# Side-chain swaps in an antibody Fv designed against a barstar-domain protein

The target was a barstar (barnase inhibitor) domain-containing protein from Massilia violaceinigra.

Target sequence: MRNETLRIDLTYARSPLFVRQTVARAFGIPINQEFTWELLRDLICNLDASALPKEIVFSGWSNMEITIREEAERLSGFLQVLQKRHPDIKVSIIILD

Starting binder, with heavy (HC) and light (LC) chains each numbered sequentially: VH: EVQLVESGGGLVQPGGSLRLSCAASGFTLSDHRIHWVRQAPGKGLEWVGLIRSGFNLIIYDPKFQDRATISADNSKNTAYLQMNSLRAEDTAVYYCARDLITDKSYWGQGTLVTVSS VL: DIQMTQSPSSLSASVGDRVTITCRASRDIENYLNWYQQKPGKAPKVLIYYTNKLAEGVPSRFSGSGSGTDYTLTISSLQPEDFATYYCLQLYITPFTFGQGTKVEIK

In silico complex, binder last:
Amino acid sequence: MRNETLRIDLTYARSPLFVRQTVARAFGIPINQEFTWELLRDLICNLDASALPKEIVFSGWSNMEITIREEAERLSGFLQVLQKRHPDIKVSIIILD
Amino acid sequence: EVQLVESGGGLVQPGGSLRLSCAASGFTLSDHRIHWVRQAPGKGLEWVGLIRSGFNLIIYDPKFQDRATISADNSKNTAYLQMNSLRAEDTAVYYCARDLITDKSYWGQGTLVTVSS
Amino acid sequence: DIQMTQSPSSLSASVGDRVTITCRASRDIENYLNWYQQKPGKAPKVLIYYTNKLAEGVPSRFSGSGSGTDYTLTISSLQPEDFATYYCLQLYITPFTFGQGTKVEIK
Repeated sequence: MRNETLRIDLTYARSPLFVRQTVARAFGIPINQEFTWELLRDLICNLDASALPKEIVFSGWSNMEITIREEAERLSGFLQVLQKRHPDIKVSIIILD
Repeated sequence: EVQLVESGGGLVQPGGSLRLSCAASGFTLSDHRIHWVRQAPGKGLEWVGLIRSGFNLIIYDPKFQDRATISADNSKNTAYLQMNSLRAEDTAVYYCARDLITDKSYWGQGTLVTVSS
Repeated sequence: DIQMTQSPSSLSASVGDRVTITCRASRDIENYLNWYQQKPGKAPKVLIYYTNKLAEGVPSRFSGSGSGTDYTLTISSLQPEDFATYYCLQLYITPFTFGQGTKVEIK
């Protein structure tokens, strides 16, 4: 059973590790280690399409950008890899300001 | 003075490819969101996608996601739209615009792409 | 995706007329809506941002209102330079979507 929409709220993201943990939790990955973006790519982007959502919707993106600018770039890179491997996944951002 | 100048339009056969440029002056491109918007002759405006190159953020309308690539070269202060597998319905004026959400309107003059046999 | 439905598609009006253009969103867009004016052969120009805020340099005869799914652009007394096509744009969620446009013509 494929999840139609995955919602990720970044409004309260105050650290790089918090962002990575929020992404891991949203994809159902247990929080049992300190994730790197490399590990998250391996754990998530290599999943079969049936285990991935059709849509990912972010809120609070601009709050996260202001607070932890470098991590925003890394999350953006992760999404580009995910969408390249799974071009049917739609990424939407609520209130990109 | 803030300016955006599109270029790279022209006549292309169906199935062809084109790369459009959006040269920015008077501001640093990587500090802003750059949007691509198109308008078929006699038709309305259609949003294609955006880039915030300072954060490596690129978002597309899904209709274009599998055949369009938006990119930027910050050293040239220029954004790009690459379109592949062009069809007659891609005939349009292509605009780039800065920061659609703000109180100021910064759009280029547009560049015409004509897809015809 | 959010569909934006503009009405009317076109209208004819005289200088001095009050003109009202509406835009309906397929879901709540929380006032993240802009209005644009476009003249033939030119790029669009922002008139109103965030529903009711007048953009810099735009005459006060232009005003915006609305909330939720229903939004309105009003021109209180139409001037010769206002004959153009008008578009709404929702900026609540990507992909951003325009209304189909409203052409305001000379009667």

Every structure and binding effect described here was predicted by computation, not measured.

## 1. HC F55N, HC I58L and LC T94N

HC Phe55, in CDR-H2, lay against target Glu65, Arg69 and Ala72, its backbone hydrogen-bonded to Ser76. HC Ile58 grazed target Gln80, and LC Thr94, in CDR-L3, hydrogen-bonded to target Ser92 and Ile93. When all three swaps were applied, predicted binding fell sharply. The mutant could not be placed reliably on the target, and no single swap could be blamed.

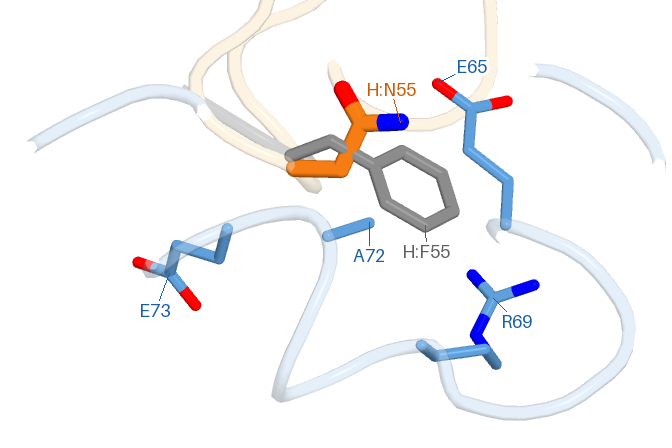
HC F55N overlaid on the earlier pose, with the old side chain gray, the new one orange, and target Glu65, Arg69, Ala72 and Glu73 blue. These views use one predicted model apiece and draw its polar contacts as dashes; some don't hold up in repeat predictions, and the text doesn't count them.

## 2. HC F55L

This swap replaced only the aromatic ring resting on target Glu65, Arg69 and Ala72. The model suggested that it left affinity higher than before, and the mutant became the baseline. Leucine gave up target Ala72 but kept the other contacts, while HC Arg33 gained a salt bridge to target Glu65. A smaller aliphatic group may have fitted better against the carbon stems of these charged helical residues.

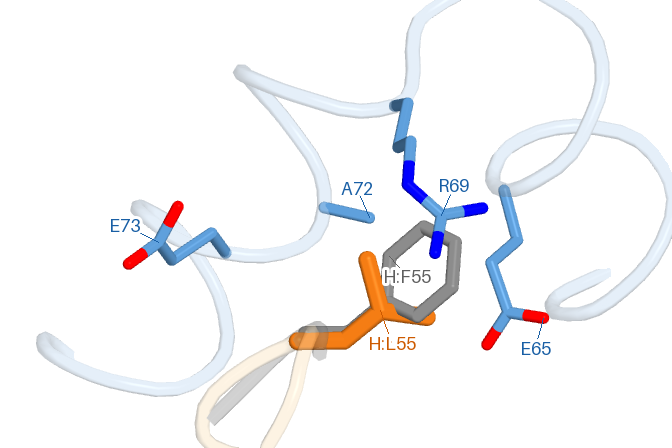
HC F55L beside target Glu65, Arg69, Ala72 and Glu73.

## 3. LC T94Q

LC Thr94 hydrogen-bonded to the target strand at Ser92 and Ile93, largely through its backbone. The predicted effect of glutamine on binding, judged against the baseline, was a large reduction. No dependable complex emerged. Backbone pairing needs close approach, which a longer, more flexible side chain may have hindered.

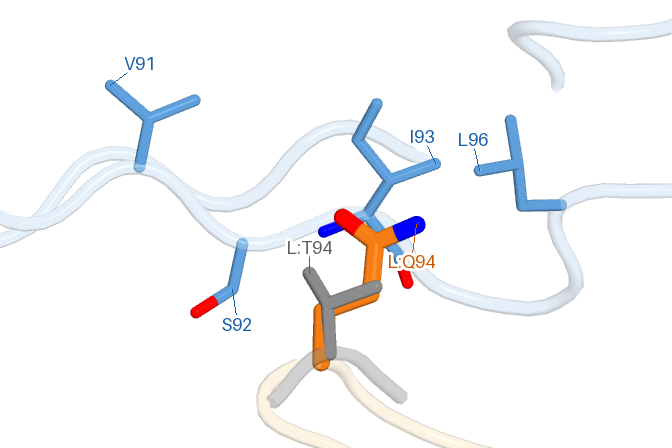
LC T94Q overlaid on the earlier pose, near target Val91, Ser92, Ile93 and Leu96.

## 4. HC L55E, HC I101L and LC P95K

HC Leu55 leaned on target Glu65 and Arg69, HC Ile101 in CDR-H3 met target Asp97, and LC Pro95 skimmed target Lys90 and Ser92. These swaps were evaluated together, and the result was a far looser predicted binder than the baseline. Its placement was uncertain. The new glutamate might have repelled target Glu65, or losing proline might have loosened CDR-L3.

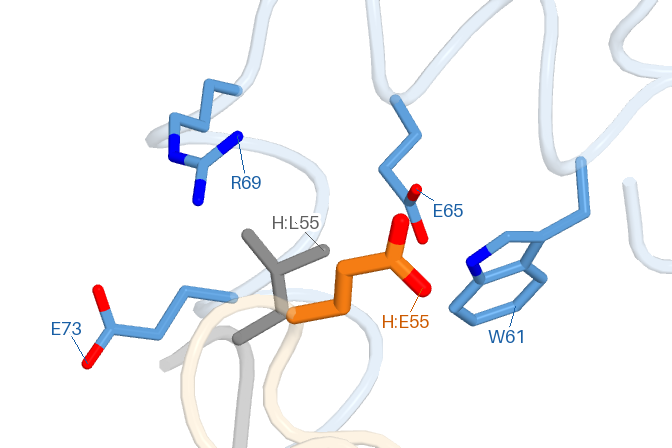
HC L55E overlaid on the earlier pose, near target Trp61, Glu65, Arg69 and Glu73.

## 5. HC L57M

HC Leu57, in CDR-H2, nestled against the hydrophobic target residues Trp61, Ile93 and Leu96. As a result of the swap to methionine, much predicted affinity was lost. The model found no convincing bound arrangement. Methionine is also hydrophobic, so this patch probably favored leucine's branched shape.

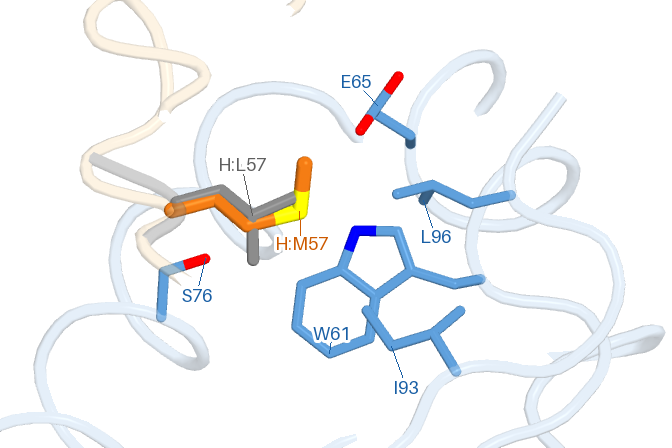
HC L57M overlaid on the earlier pose, near target Trp61, Ile93 and Leu96.

## 6. LC I93P

LC Ile93, in CDR-L3, rested on target Ser92 and Ile94. Proline here sent predicted binding far below the baseline. The new contacts could not be established, but proline's constrained backbone may have distorted the segment whose neighboring residues paired with the target backbone.

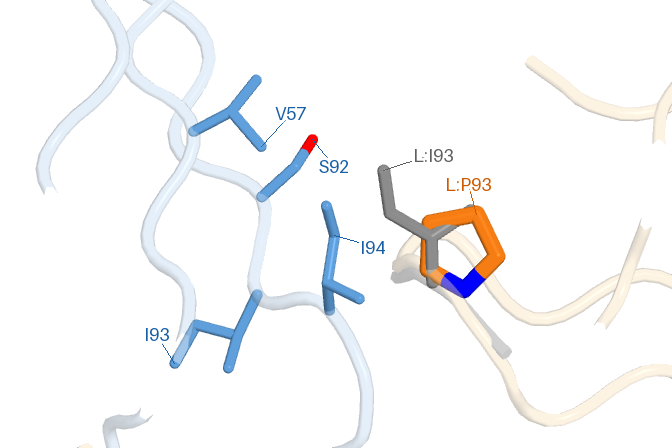
LC I93P overlaid on the earlier pose, near target Val57, Ser92, Ile93 and Ile94.

## 7. HC I59V and LC Y92F

HC Ile59 touched target Ile93, while LC Tyr92 covered target Ile94 and Ile95 and paired with the latter's backbone. When both were trimmed, computed binding dropped steeply. Removing just a methyl group and a hydroxyl left no trustworthy complex, and which loss mattered remained unclear.

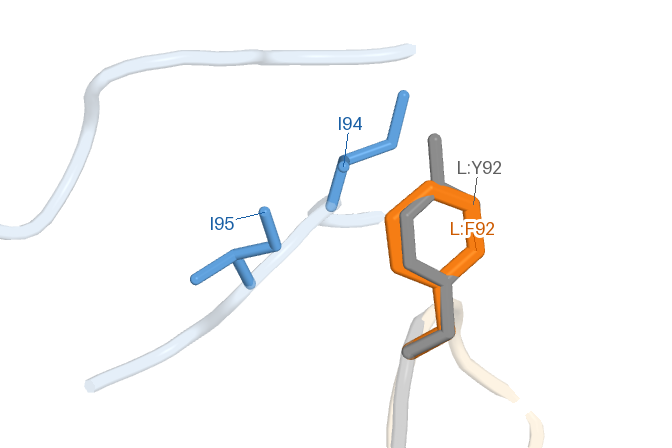
LC Y92F overlaid on the earlier pose, near target Ile94 and Ile95.

## 8. HC R33I, HC R52K and HC D99G

HC Arg33, in CDR-H1, touched target Leu96, hydrogen-bonded to its backbone and formed a salt bridge with Glu65. HC Arg52 also paired with target Glu65 but sat near the like-charged Arg69. HC Asp99, in CDR-H3, had no lasting target contact. The model suggested that these swaps raised affinity, and all three joined HC F55L in the baseline.

HC Ile33 retained the packing against target Leu96, and HC Lys52 kept its salt bridge without crowding target Arg69, plausibly easing repulsion. HC Gly99 still made no stable contact. Elsewhere, HC Leu57 reached target Ser76 and HC Ile101 left target Asp97. This mutant alone could not apportion the credit.

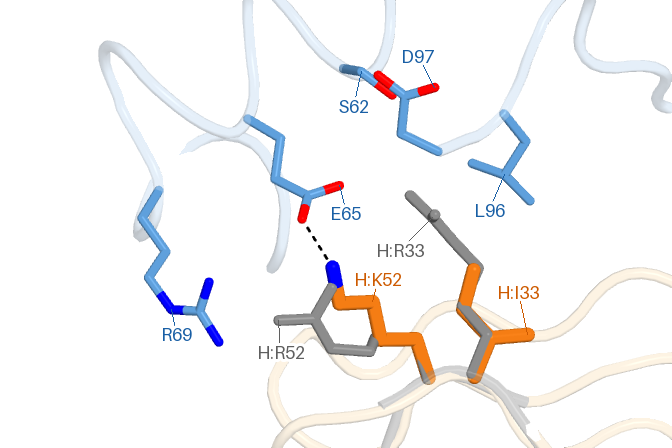
HC R33I and HC R52K with target Ser62, Glu65, Arg69, Leu96 and Asp97.

## 9. HC I33E, HC L55F and LC T94Y

HC Ile33 contacted target Leu96, HC Leu55 lay on target Glu65 and Arg69, and LC Thr94 bonded to target Ser92 and Ile93. The computed effect of these swaps on binding, relative to the baseline, was a large reduction. No clear binding mode appeared. An acid near target Glu65 and a bulky ring at the strand pairing were both plausible causes, as was the restored phenylalanine.

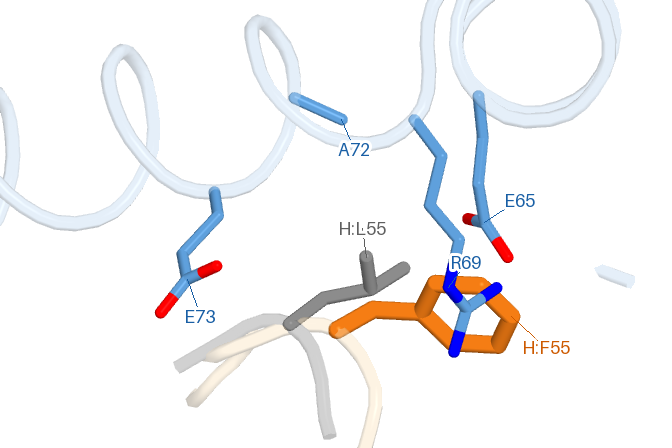
HC L55F overlaid on the earlier pose, near target Glu65, Arg69, Ala72 and Glu73.

## 10. HC I33R

HC Ile33, which touched target Leu96, reverted to arginine. Evaluated alone, this swap gave a binder predicted to be about as tight as the baseline, so isoleucine stayed.

Arginine regained the salt bridge to target Glu65, touched Leu96 and Asp97, and hydrogen-bonded to the Asp97 backbone. However, HC Leu50 lost target Leu96, and HC Leu57 lost target Ser76 and Ile93, perhaps offsetting those gains. The improvement in mutant 8 therefore probably came from HC R52K, HC D99G or both.

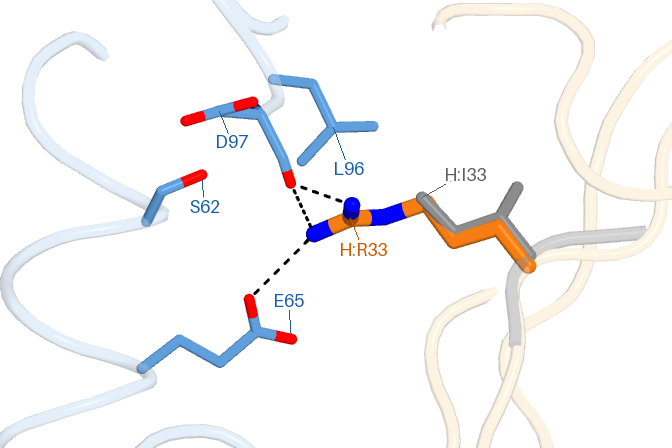
HC I33R with target Ser62, Glu65, Leu96 and Asp97.

## 11. HC I33Y and HC L55F

Aromatic residues replaced HC Ile33, beside target Leu96, and HC Leu55, beside target Glu65 and Arg69. As a result, predicted affinity was lost, and the baseline stood.

Both rings kept their predecessors' contacts, HC Tyr33 added a hydrogen bond to target Glu65, and HC Ile59 reached target Val91. Yet HC Lys52 lost its salt bridge and HC Leu57 left target Leu96. The extra bulk may have displaced more valuable interactions than it supplied.

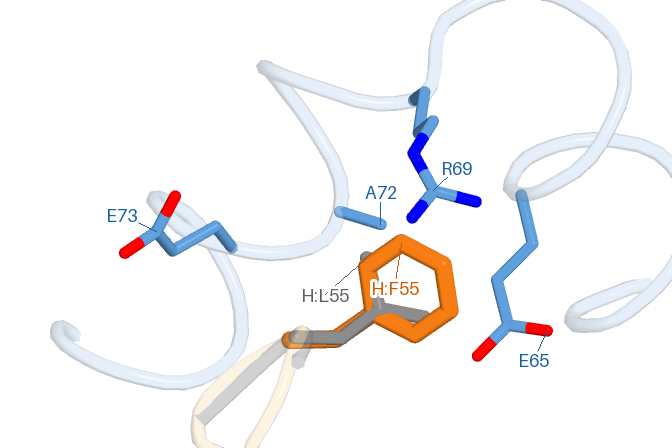
HC L55F beside target Glu65, Arg69, Ala72 and Glu73.

## 12. LC Y32W and LC T94S

LC Tyr32, in CDR-L1, lay against target Ile95, and LC Thr94 bonded to target Ser92 and Ile93. With both swaps on the binder, modelled binding was far below the baseline. The new residues kept the same interactions, so the contacts did not explain the loss.

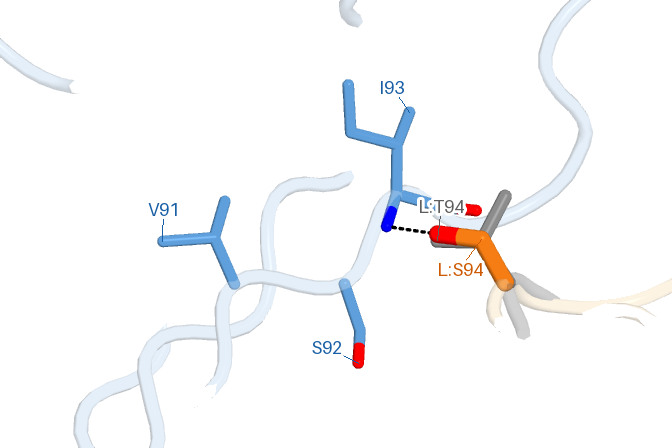
LC T94S beside target Val91, Ser92 and Ile93.

## 13. HC I33E and HC N56R

HC Ile33 sat against target Leu96, while HC Asn56, in CDR-H2, hydrogen-bonded to target Gln80 through both backbone and side chain. When these charged replacements were applied, predicted binding went down heavily. The complex was too uncertain to interpret. Repulsion between HC Glu33 and target Glu65 was again possible, though the long arginine could also have contributed.

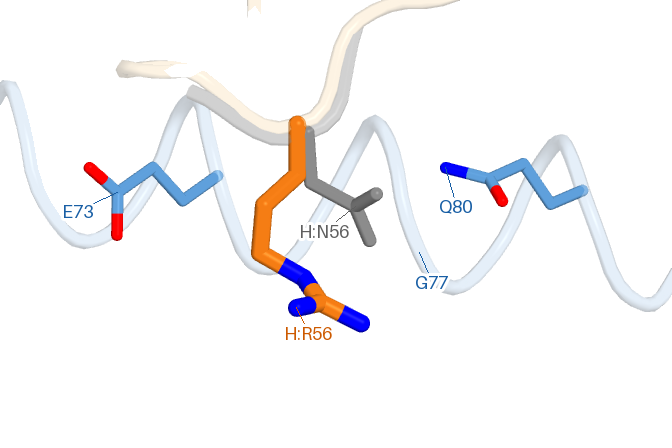
HC N56R with target Glu73, Gly77 and Gln80.

## 14. HC L55I and HC N56H

These neighbors faced the target's helical surface, with HC Leu55 contacting target Glu65, Arg69 and Ser76 and HC Asn56 bonding to target Gln80. The model suggested that the pair left affinity higher than before, and both entered the baseline.

HC Ile55 kept leucine's contacts and added target Glu73. HC His56 lay against that same glutamate and hydrogen-bonded to it, retaining only the backbone bond to target Gln80. HC Lys52 also settled against target Glu65, and HC Ile59 against target Val91. Engaging target Glu73 probably helped, although neither swap was tested alone.

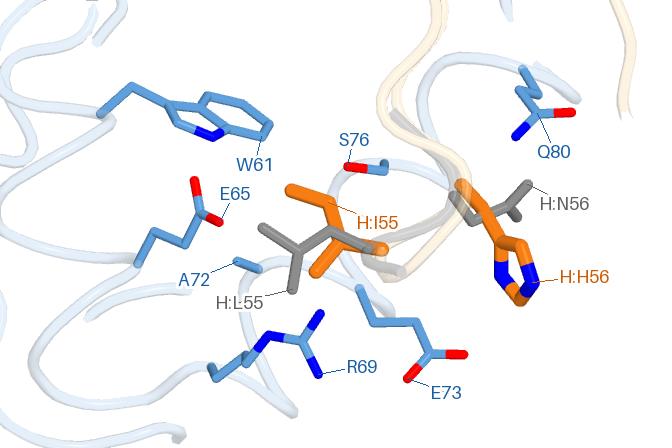
HC L55I and HC N56H with target Glu65, Arg69, Glu73, Ser76 and Gln80.

## 15. LC E30L and LC T94V

LC Glu30, in CDR-L1, only brushed target Ile95, whereas LC Thr94 held target Ser92 and Ile93. The predicted effect of these swaps, judged against the baseline, was a severe reduction in binding. No reliable docking resulted. Valine resembles threonine in shape but lacks its hydroxyl, so a lost hydrogen bond may have mattered, though LC E30L could not be excluded.

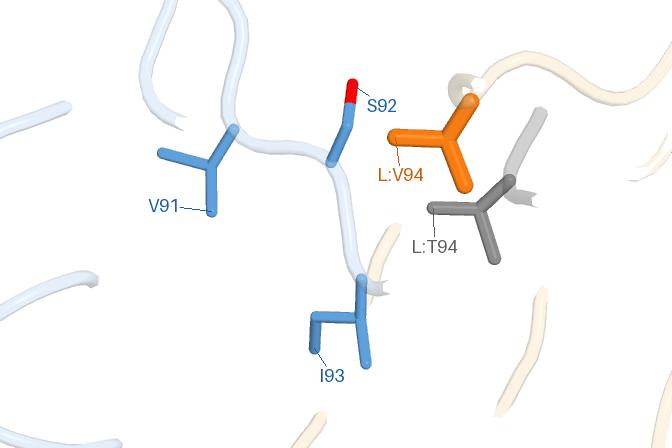
LC T94V overlaid on the earlier pose, near target Val91, Ser92 and Ile93.

## 16. HC L50R and LC Y32T

HC Leu50, in CDR-H2, touched target Leu96, and LC Tyr32 touched target Ile95. With these swaps under evaluation, the mutant was predicted to bind far more loosely than the baseline.

HC Arg50 merely grazed target Ile95, which LC Phe96 now contacted, while LC Thr32 and LC Tyr50 met target Leu96. HC Ile33 and HC Leu57 both lost target Leu96, and HC Ile59 lost target Val91. Adding a charge and removing a ring apparently shifted the target's hydrophobic tail toward LC.

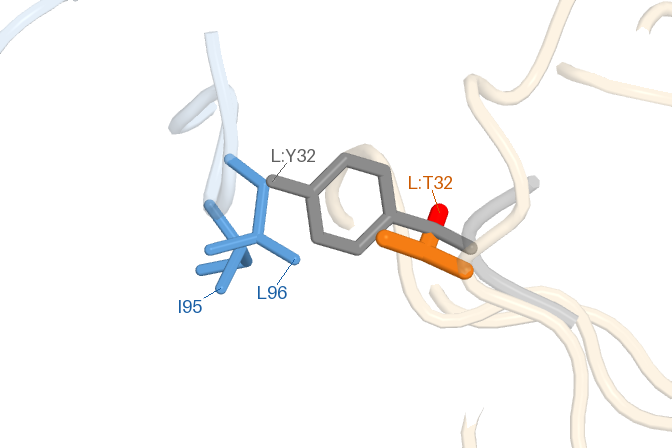
LC Y32T with target Ile95 and Leu96.

## The resulting design

The best design was mutant 14, predicted to bind far better than the start. It carried HC R33I, R52K, F55I, N56H and D99G, with LC unchanged.

Final sequence: VH: EVQLVESGGGLVQPGGSLRLSCAASGFTLSDHIIHWVRQAPGKGLEWVGLIKSGIHLIIYDPKFQDRATISADNSKNTAYLQMNSLRAEDTAVYYCARGLITDKSYWGQGTLVTVSS VL: DIQMTQSPSSLSASVGDRVTITCRASRDIENYLNWYQQKPGKAPKVLIYYTNKLAEGVPSRFSGSGSGTDYTLTISSLQPEDFATYYCLQLYITPFTFGQGTKVEIK

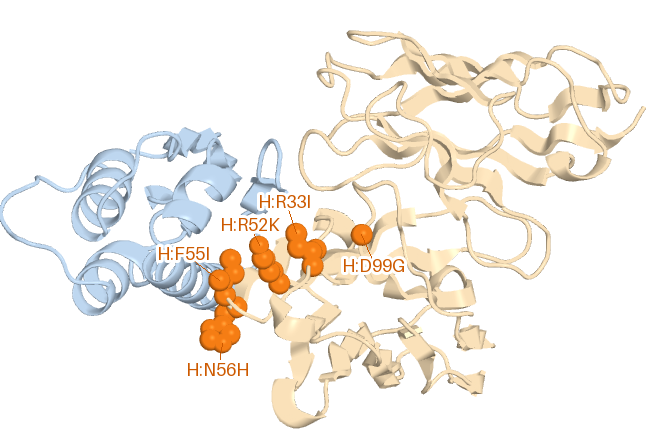
The whole final complex, with the target pale blue, the binder pale orange, and side chains differing from the start as orange spheres.

## What this target wanted from a binder

The predictions favored preserving the grip on target Ser92 through Leu96. LC Tyr92, Ile93 and Thr94 lay along this stretch and paired with its backbone, while LC Tyr32 and HC Leu50, Leu57 and Ile59 supplied hydrophobic cover. Shape seemed to matter, since even methionine at HC 57 fared poorly. So did every mutant lacking LC Thr94, although only glutamine was tested alone.

Against the target's helical surface, the predictions favored a branched aliphatic residue at HC 55. As parts of combined swaps, they also favored lysine at HC 52 to pair with target Glu65 and histidine at HC 56 to hydrogen-bond with target Glu73. HC 33 accepted either isoleucine or arginine.

The predictions disfavored proline at LC 93 and, on the less direct evidence of combined swaps, acids or aromatic bulk near target Glu65 and a charge at HC 50. Overall, they favored refining CDR-H2 against the helical surface while leaving the backbone pairing and its hydrophobic surroundings intact.